Mutating a nanobody against an Alistipes DUF3876 protein

The target is a DUF3876 domain-containing protein from Alistipes, or possibly one domain of it.

Target sequence: MCRRNNEYPIPASHLYFRMSEIAGRWCSREGSPEVRIYHNEARRAGGYHVAFAYDAKTVLRRPLRQMWGLCYFDLWGRIGLSYDHERDVLTLAGYGDYYRAEE

Starting nanobody, numbered sequentially like the target: EVQLVESGGGLVQPGGSLRLSCAASGFTFSDYNLGWFRQAPGQEREFVALIYADDGSTDYEDSAKGRFTISRDNAKNTVYLQMNSLKPEDTGVYFCAAKDKDLPPLPKNVYWGQGTQVTVSS

Structure prediction before any mutation:
């Protein structure tokens, strides 16, 4: 089927999900940094966040935001998220597809 | 070769100010997004501020907003971080970072400086 009709790679249905559905650890099969999506219970910075495990010393954290049905965070540009419920695959623009890691 | 050299760190009292500089060479400066990150001992490296090549727009970590200002001078190949109203929580090594605006944001595409120490102590 046409997931890429004229370079439109993400089906619209993959943009509609709750952040709670994507919580957890996610691994790339293409060498992108491991990510963890979690609810930050710090009193000032509450809400969902993404953490990138670039290496053992470098973990970058950014809040997840949602506007107009788009889930994203800002790091070196706006990084959109999409989620395929059927395959349980999370996709981060620029980083590729991610698969759940055993916790 | 690509070099990012930070300067301007030091010891300052709470409420004080510092201006960090990062001199860049080895790439076309105007094509790169630039940023500042910081790391306290035993802590993860944290995002502080970014400035974008295309439009000069900026992004800040919530704790830095209103106190820190990132800027760039393309003629001098230099990015700056003006830090005001400094707090002990701002203590750490501050790193300059650069990524070609047209490359994916993968770790291999980000250049880092060696860092400059900022200490805010009562």
């Amino acid at each position: 089927m046409c997931r890429r009709n004229n370079e439109y790679p993400i089906p619209a249905s993959h943009l509609y999900f709750r952040m709670s559905e994507i919580a957890g650890r996610w691994c790339s099969r293409e060498g992108s940094p491991e990510v963890r999506i979690y609810h930050n219970e710090a009193r000032r910075a509450g809400g969902y966040h993404v953490a990138f495990a670039y290496d053992a010393k470098t973990v970058l954290r950014r809040p997840l935001r949602q506007m107009w049905g788009l889930c994203y965070f800002d790091l070196w540009g706006r990084i959109g998220l999409s989620y395929d419920h059927e395959r349980d695959v999370l996709t981060l623009a620029g980083y590729g597809d991610y698969y759940r890691a055993e916790e | 070769e690509v070099q990012l050299v930070e300067s301007g760190g030091g010891l300052v009292q709470p409420g004080g100010s510092l201006r960090l500089s990062c001199a860049a060479s080895g790439f076309t400066f105007s094509d790169y997004n630039l940023g500042w990150f910081r790391q306290a001992p035993g802590q993860e490296r944290e995002f502080v501020a970014l400035i974008y090549a295309d439009d000069g727009s900026t992004d800040y970590e919530d704790s830095a907003k209103g106190r820190f200002t990132i800027s760039r001078d393309n003629a001098k190949n230099t990015v700056y971080l003006q830090m005001n109203s400094l707090k002990p929580e701002d203590t750490g090594v501050y790193f300059c970072a650069a990524k070609d605006k047209d490359l994916p944001p993968l770790p291999k595409n980000v250049y880092w400086g060696q860092g400059t120490q900022v200490t805010v102590s009562s």

Structures here, and judgments of whether a mutation strengthens, weakens or preserves binding, are computed rather than measured.

The starting nanobody is the initial reference, and the first candidate changes it by V110P. This CDR3 valine rests against the target's W76. Per the model, binding moves downward relative to the reference. The candidate cannot be placed on the target with confidence, so its contacts are unknown. Proline restricts the backbone and removes an amide hydrogen, which may distort this part of the loop.

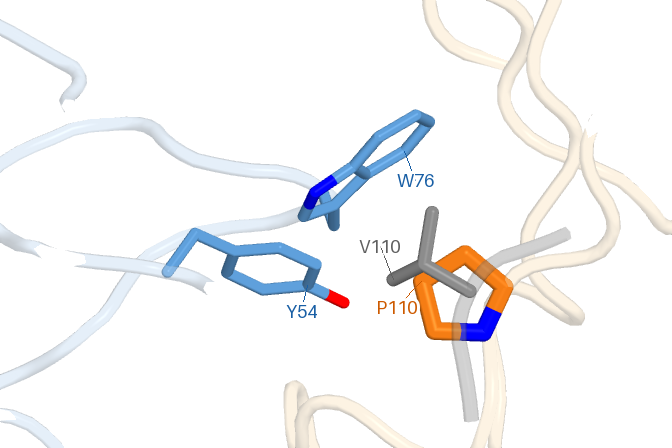
V110P is shown with the old side chain in gray, the new one in orange, and target residues Y54 and W76 in blue. In every panel, a dashed line is a polar contact in that particular model; the text counts only contacts that most of the models share.

P107M replaces a CDR3 proline that lies against the target's P33 and Y54. The predicted grip on the target loosens, and no reliable bound structure emerges. A flexible methionine may be a poor substitute for a compact ring that both stiffens the loop and sits against a tyrosine.

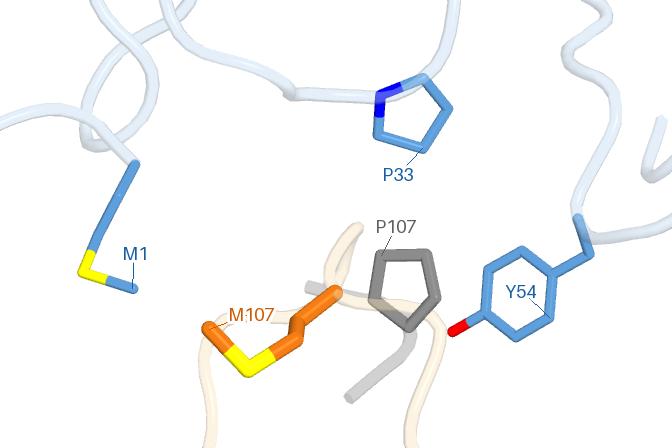
P107M is shown with target residues M1, P33 and Y54.

L34R/L50K/K99A/P107L reaches into all three CDRs. In the reference, L34 in CDR1 only grazes the target's W76, while L50 in CDR2 touches target L75 and W76. In CDR3, K99 also meets W76, and P107 meets target P33 and Y54. The expected effect on affinity is strongly detrimental, and the binding geometry is uncertain. Exchanging two leucines for positively charged residues could disrupt nonpolar packing, although no single mutation can be blamed.

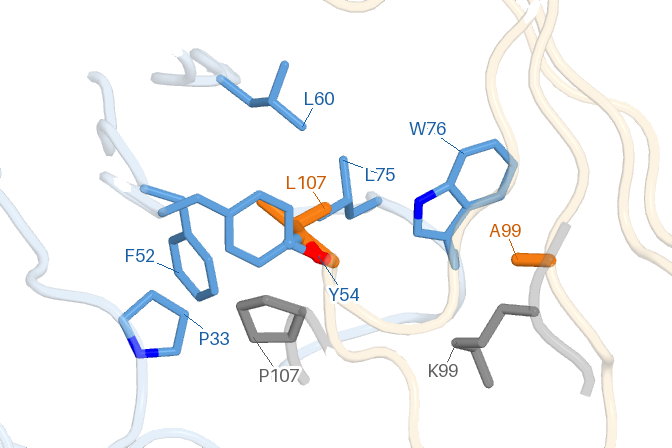
P107L and K99A are shown with target residues P33, F52, Y54, L60, L75 and W76.

L34F puts an aromatic ring in place of the CDR1 leucine that brushes the target's W76. Modelled binding moves neither up nor down, so the reference stays. The phenylalanine is just as marginal a contact. Elsewhere, binder V110 gains target Y54, but binder L50 and Y52 lose their packing against target L75 and G77, respectively, and binder R45 approaches the similarly charged target K57. These shifts may offset one another.

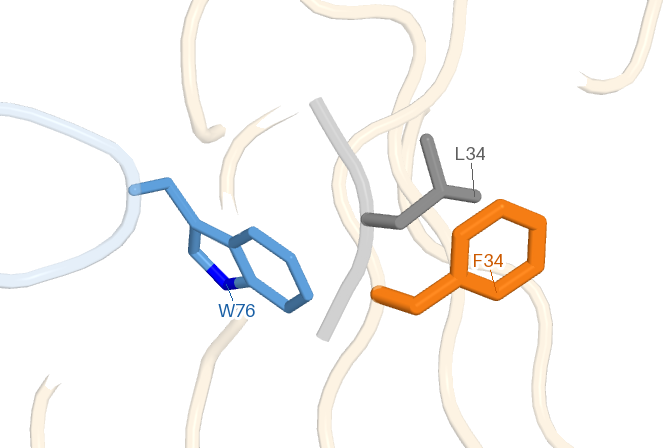
L34F is shown with target residue W76.

Y52V/V110M alters two residues that touch the target's W76. Y52, in CDR2, also lies against target G77 and hydrogen-bonds to its backbone. The computed grip loosens greatly, leaving no dependable picture of the complex. Valine has neither the reach nor the hydroxyl of tyrosine, which plausibly hurts, though the methionine may contribute too.

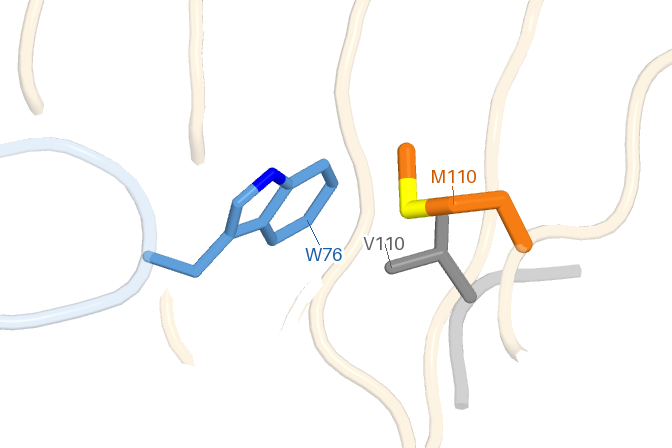
V110M is shown with target residue W76.

L50K/P107W replaces the leucine beside target L75 and W76 and the proline beside target P33 and Y54. The predicted effect on affinity is severely detrimental, and the new contacts cannot be established. Both candidates containing L50K fare badly, which suggests that a charge is costly against this nonpolar patch. Both also change position 107, however, so the lysine's share is unknown.

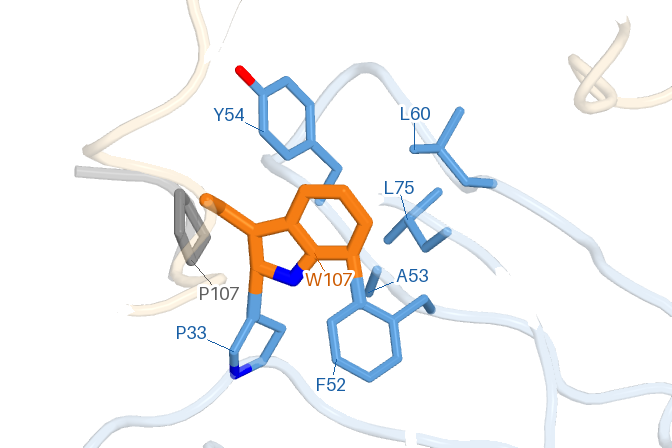
P107W is shown with target residues P33, F52, A53, Y54, L60 and L75.

D59Q/K99Y/P105H/L106H combines a CDR2 mutation with three in CDR3. Binder D59 forms a salt bridge with target R62 while sitting near the negatively charged target D74. K99 touches target W76, and L106 touches target Y95. P105 lies against target W76, G94 and Y95, with a hydrogen bond from its backbone to Y95. Per the model, binding moves sharply downward. There is no trustworthy structure to inspect, but glutamine cannot keep the salt bridge, and three new aromatic rings may crowd CDR3.

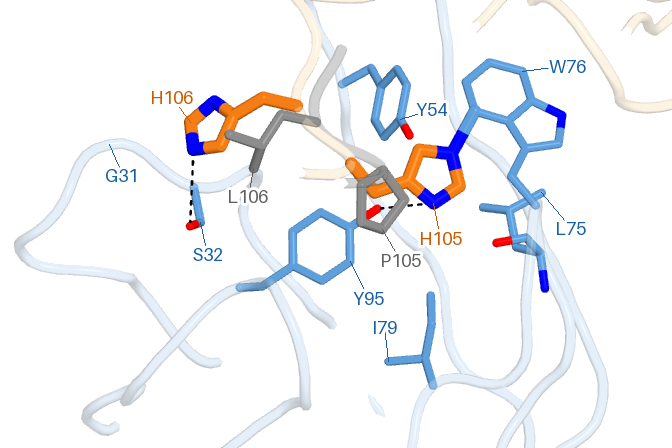
P105H and L106H are shown with target residues G31, S32, Y54, L75, W76, I79 and Y95.

L50M/K99L/P105Y/V110Y changes four residues that all contact the target's W76. The grip is predicted to loosen markedly, and the nanobody's placement is unresolved. The new side chains all offer nonpolar surface, which generally suits tryptophan, so size may be the problem. Two tyrosines may not fit where proline and valine sit, although this candidate does not test them separately.

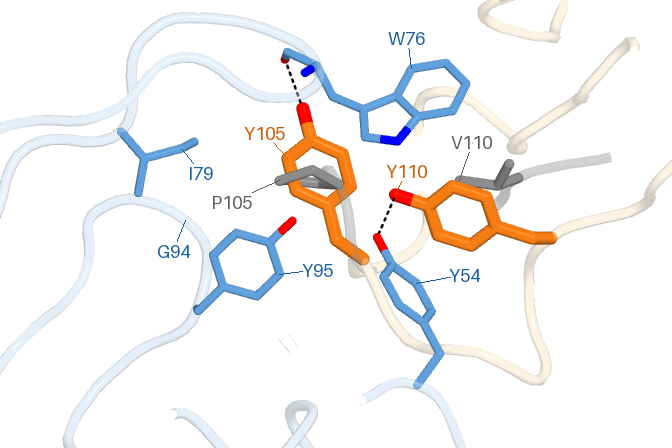
P105Y and V110Y are shown with target residues Y54, W76, I79, G94 and Y95.

P105G removes the CDR3 proline ring that rests on target W76, G94 and Y95. The expected effect on affinity is beneficial, and this candidate becomes the reference. The ring's packing disappears, but the backbone at position 105 keeps its hydrogen bond to target Y95 and adds one to target Y54. Glycine can adopt backbone angles that proline cannot, and this freedom probably lets the loop meet both tyrosines. A side chain in contact with the target is therefore not necessarily the best occupant of its position.

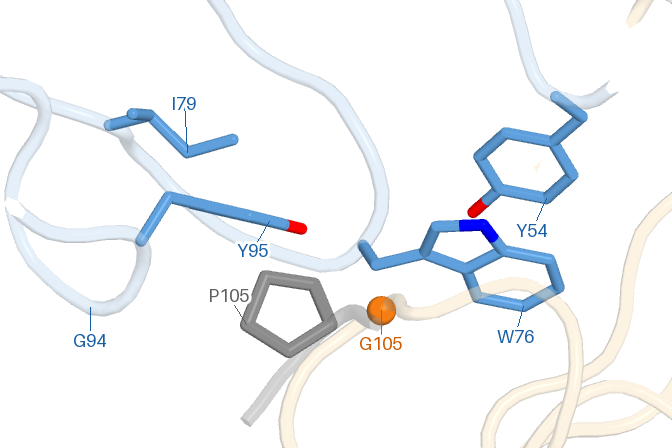
P105G is shown with target residues Y54, W76, I79, G94 and Y95.

L50M, made with G105 in place, changes a CDR2 leucine that touches target W76 in this reference. Computed binding stays about level, and the mutation is not retained. Methionine contacts the same tryptophan, while the binder's framework R45 loses its packing against target T58. The two nonpolar side chains are similar in volume and appear roughly interchangeable here.

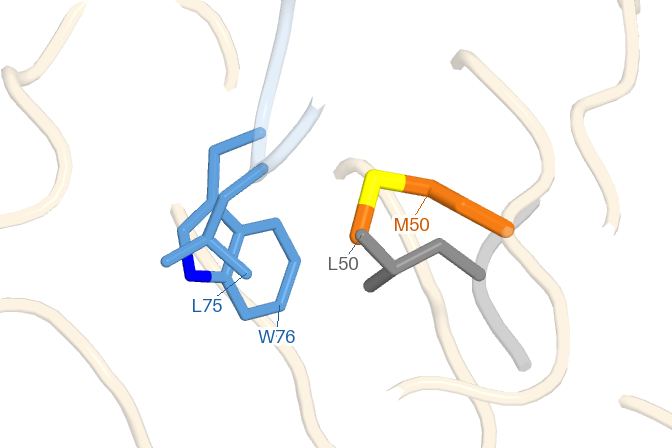
L50M is shown with target residues L75 and W76.

Y52T/A97Y/P104E/L106D replaces the tyrosine that meets target W76 and G77, along with three CDR3 residues. A97 sits against target W76, P104 skims target G94, and L106 rests on target S32 and Y95. The modelled grip loosens drastically, with no convincing bound arrangement. Several causes are possible: threonine is probably too short for the hydrogen bond to G77, tyrosine may overfill the alanine's space, and aspartate gives up leucine's nonpolar surface.

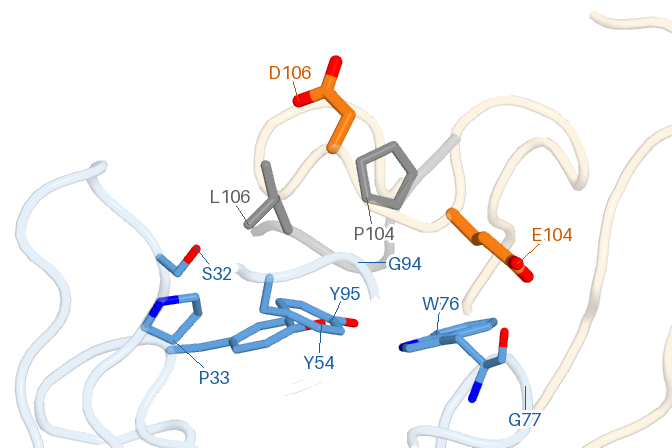
L106D and P104E, overlaid on the reference's pose, are shown with target residues S32, P33, Y54, W76, G77, G94 and Y95.

K108E reverses the charge of a CDR3 residue that has no persistent contact with the target. The predicted effect on affinity is beneficial, and the reference now carries P105G/K108E. The glutamate makes no lasting contact either, though nearby binder L106 now also touches target P33. The contacts do not clearly explain the gain. A subtle change in loop shape or in longer-range electrostatics could be responsible.

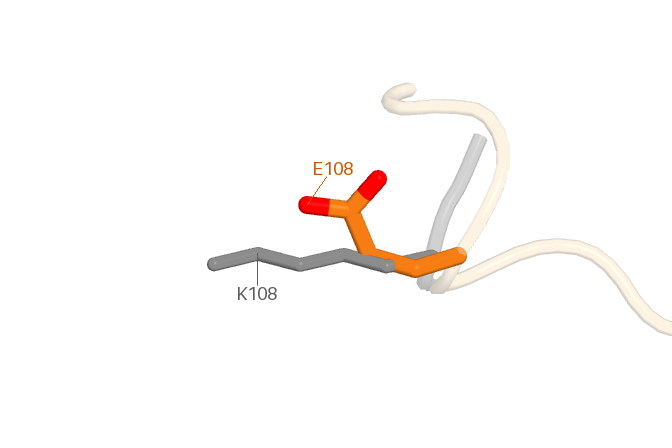
K108E is shown with no target residue near enough to be drawn.

N33I/L50M pairs a change to the CDR1 asparagine lying against target W76 with a change to L50, which now touches both target L75 and W76. Per the model, binding moves upward, and both mutations join the reference. I33 and M50 each pack against W76, and position 50 no longer meets L75. Since L50M alone is about neutral in the earlier background, isoleucine is the likelier source of the gain, presumably because a hydrocarbon side chain suits the tryptophan ring better than a polar amide does.

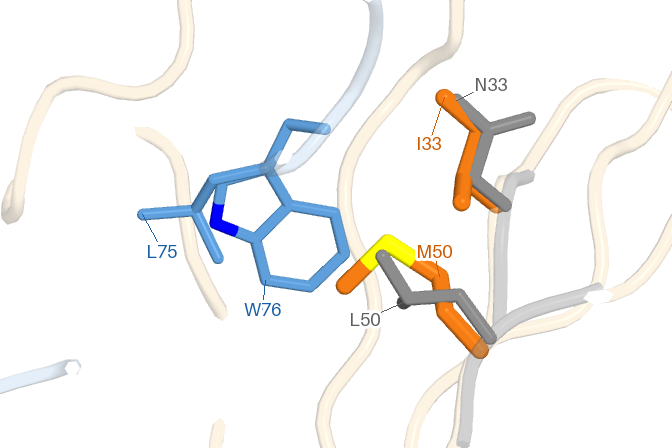
L50M and N33I are shown with target residues L75 and W76.

Y52L/A98L introduces two leucines. Y52 still lies against target W76 and G77 and bonds to the G77 backbone, whereas A98 in CDR3 hardly reaches W76. The predicted grip loosens greatly. Neither leucine holds a stable contact with the target, so the tyrosine's interactions go unreplaced. Candidates with valine, threonine or leucine at position 52 all fare badly, which points to a need for the ring and its hydroxyl, although each carries other mutations too.

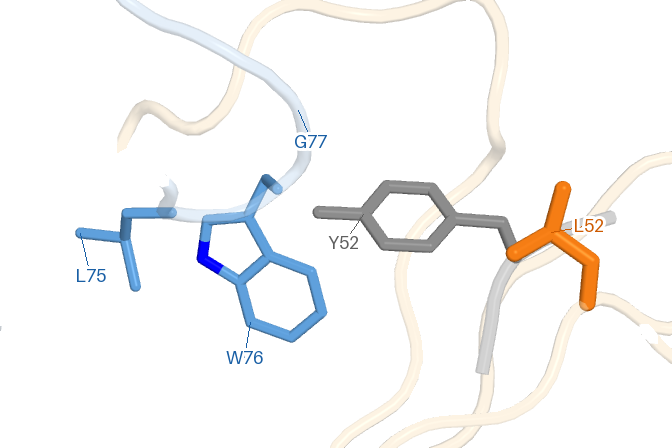
Y52L is shown with target residues L75, W76 and G77.

P107W, this time alone, replaces the proline against target P33 and Y54. The expected effect on affinity is detrimental, so the reference is unchanged. Tryptophan keeps the contact with Y54 and trades P33 for target T58, while binder P104 gains target Y95. However, binder V110 and W112 both lose target Y54, and binder D62 loses a salt bridge with target R65. Accommodating the large ring seems to cost more elsewhere than it returns locally.

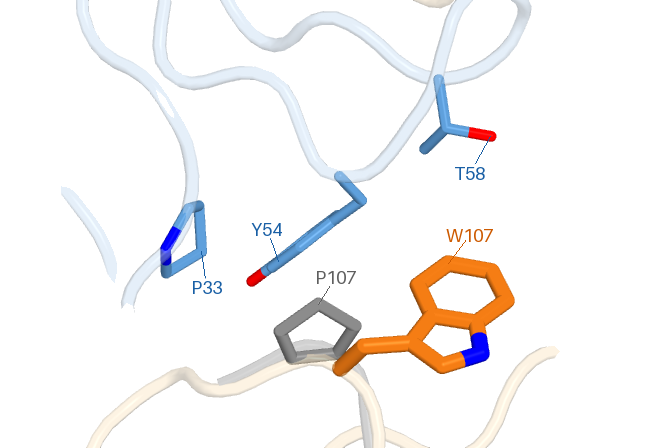
P107W is shown with target residues P33, Y54 and T58.

D54G/K99L/P107W/V110I puts the same proline replacement alongside three other mutations. D54 in CDR2 has no consistent target contact, K99 touches target W76, and V110 touches target Y54 and W76. Modelled binding moves upward, and this candidate becomes the reference. W107 again meets target Y54 and T58, binder P104 again gains target Y95, and the same contacts of binder D62 and W112 are lost. This time, though, I110 holds on to Y54 as well as W76. L99 lies against W76, and G54 has no regular partner on the target.

Isoleucine's extra carbon may preserve packing that valine loses beside W107, and leucine may suit the target's tryptophan better than a charged lysine does. Removing the aspartate could also help indirectly. Together the three added mutations outweigh the predicted cost of P107W alone, but none can be credited individually.

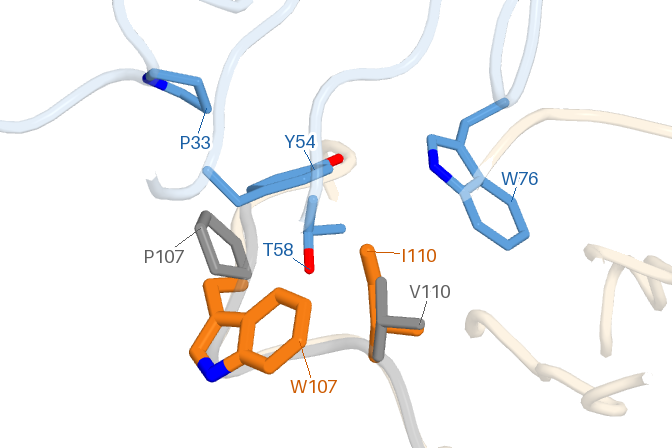
P107W and V110I are shown with target residues P33, Y54, T58 and W76.

This last candidate is the best overall. It carries N33I/L50M/D54G/K99L/P105G/P107W/K108E/V110I and is predicted to bind far better than the starting nanobody, with a confidently modelled interface.

Final sequence: EVQLVESGGGLVQPGGSLRLSCAASGFTFSDYILGWFRQAPGQEREFVAMIYAGDGSTDYEDSAKGRFTISRDNAKNTVYLQMNSLKPEDTGVYFCAALDKDLPGLWENIYWGQGTQVTVSS

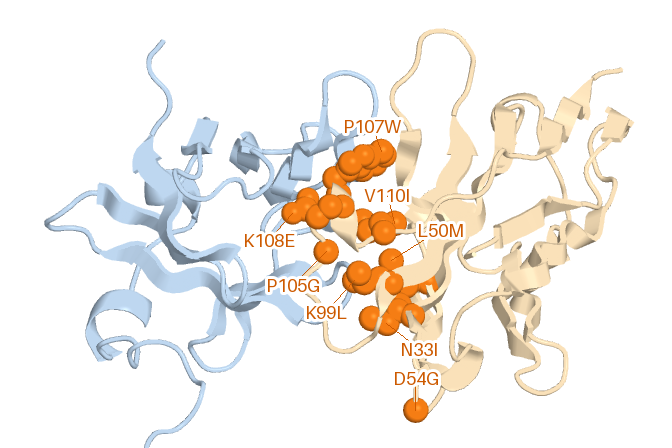
The whole final complex is shown with the target in pale blue, the binder in pale orange, and the side chains that differ from the start as orange spheres.

The predictions favor a binder that surrounds the target's W76 with largely nonpolar side chains: I33, F37, M50, Y52, A97, L99 and I110. Medium-sized hydrophobic residues suit positions 33, 50, 99 and 110, with leucine and methionine about equal at 50. Position 52 appears to need tyrosine, which also bonds to the backbone of target G77, and position 97 is probably best kept small.

Around the target's Y54 and Y95, the predictions favor glycine at binder position 105, whose backbone bonds to both, flanked by nonpolar P104 and L106. Glutamate is preferred to lysine at 108. At 107, proline beats methionine or tryptophan as a single change, and tryptophan appears in an improved design only with D54G/K99L/V110I. The modelled interface also keeps acidic residues opposite target arginines, with binder E44 pairing with R61 and binder D59 and E61 with R62, while framework F37, R45 and F47 rest on target L60, T58 and R62, respectively.

The predictions argue against proline at binder position 110. On the less direct evidence of combined mutations, they also discourage replacing Y52, putting charges at 34, 50 or 106, and adding bulky aromatic rings at 97, 105 or 110.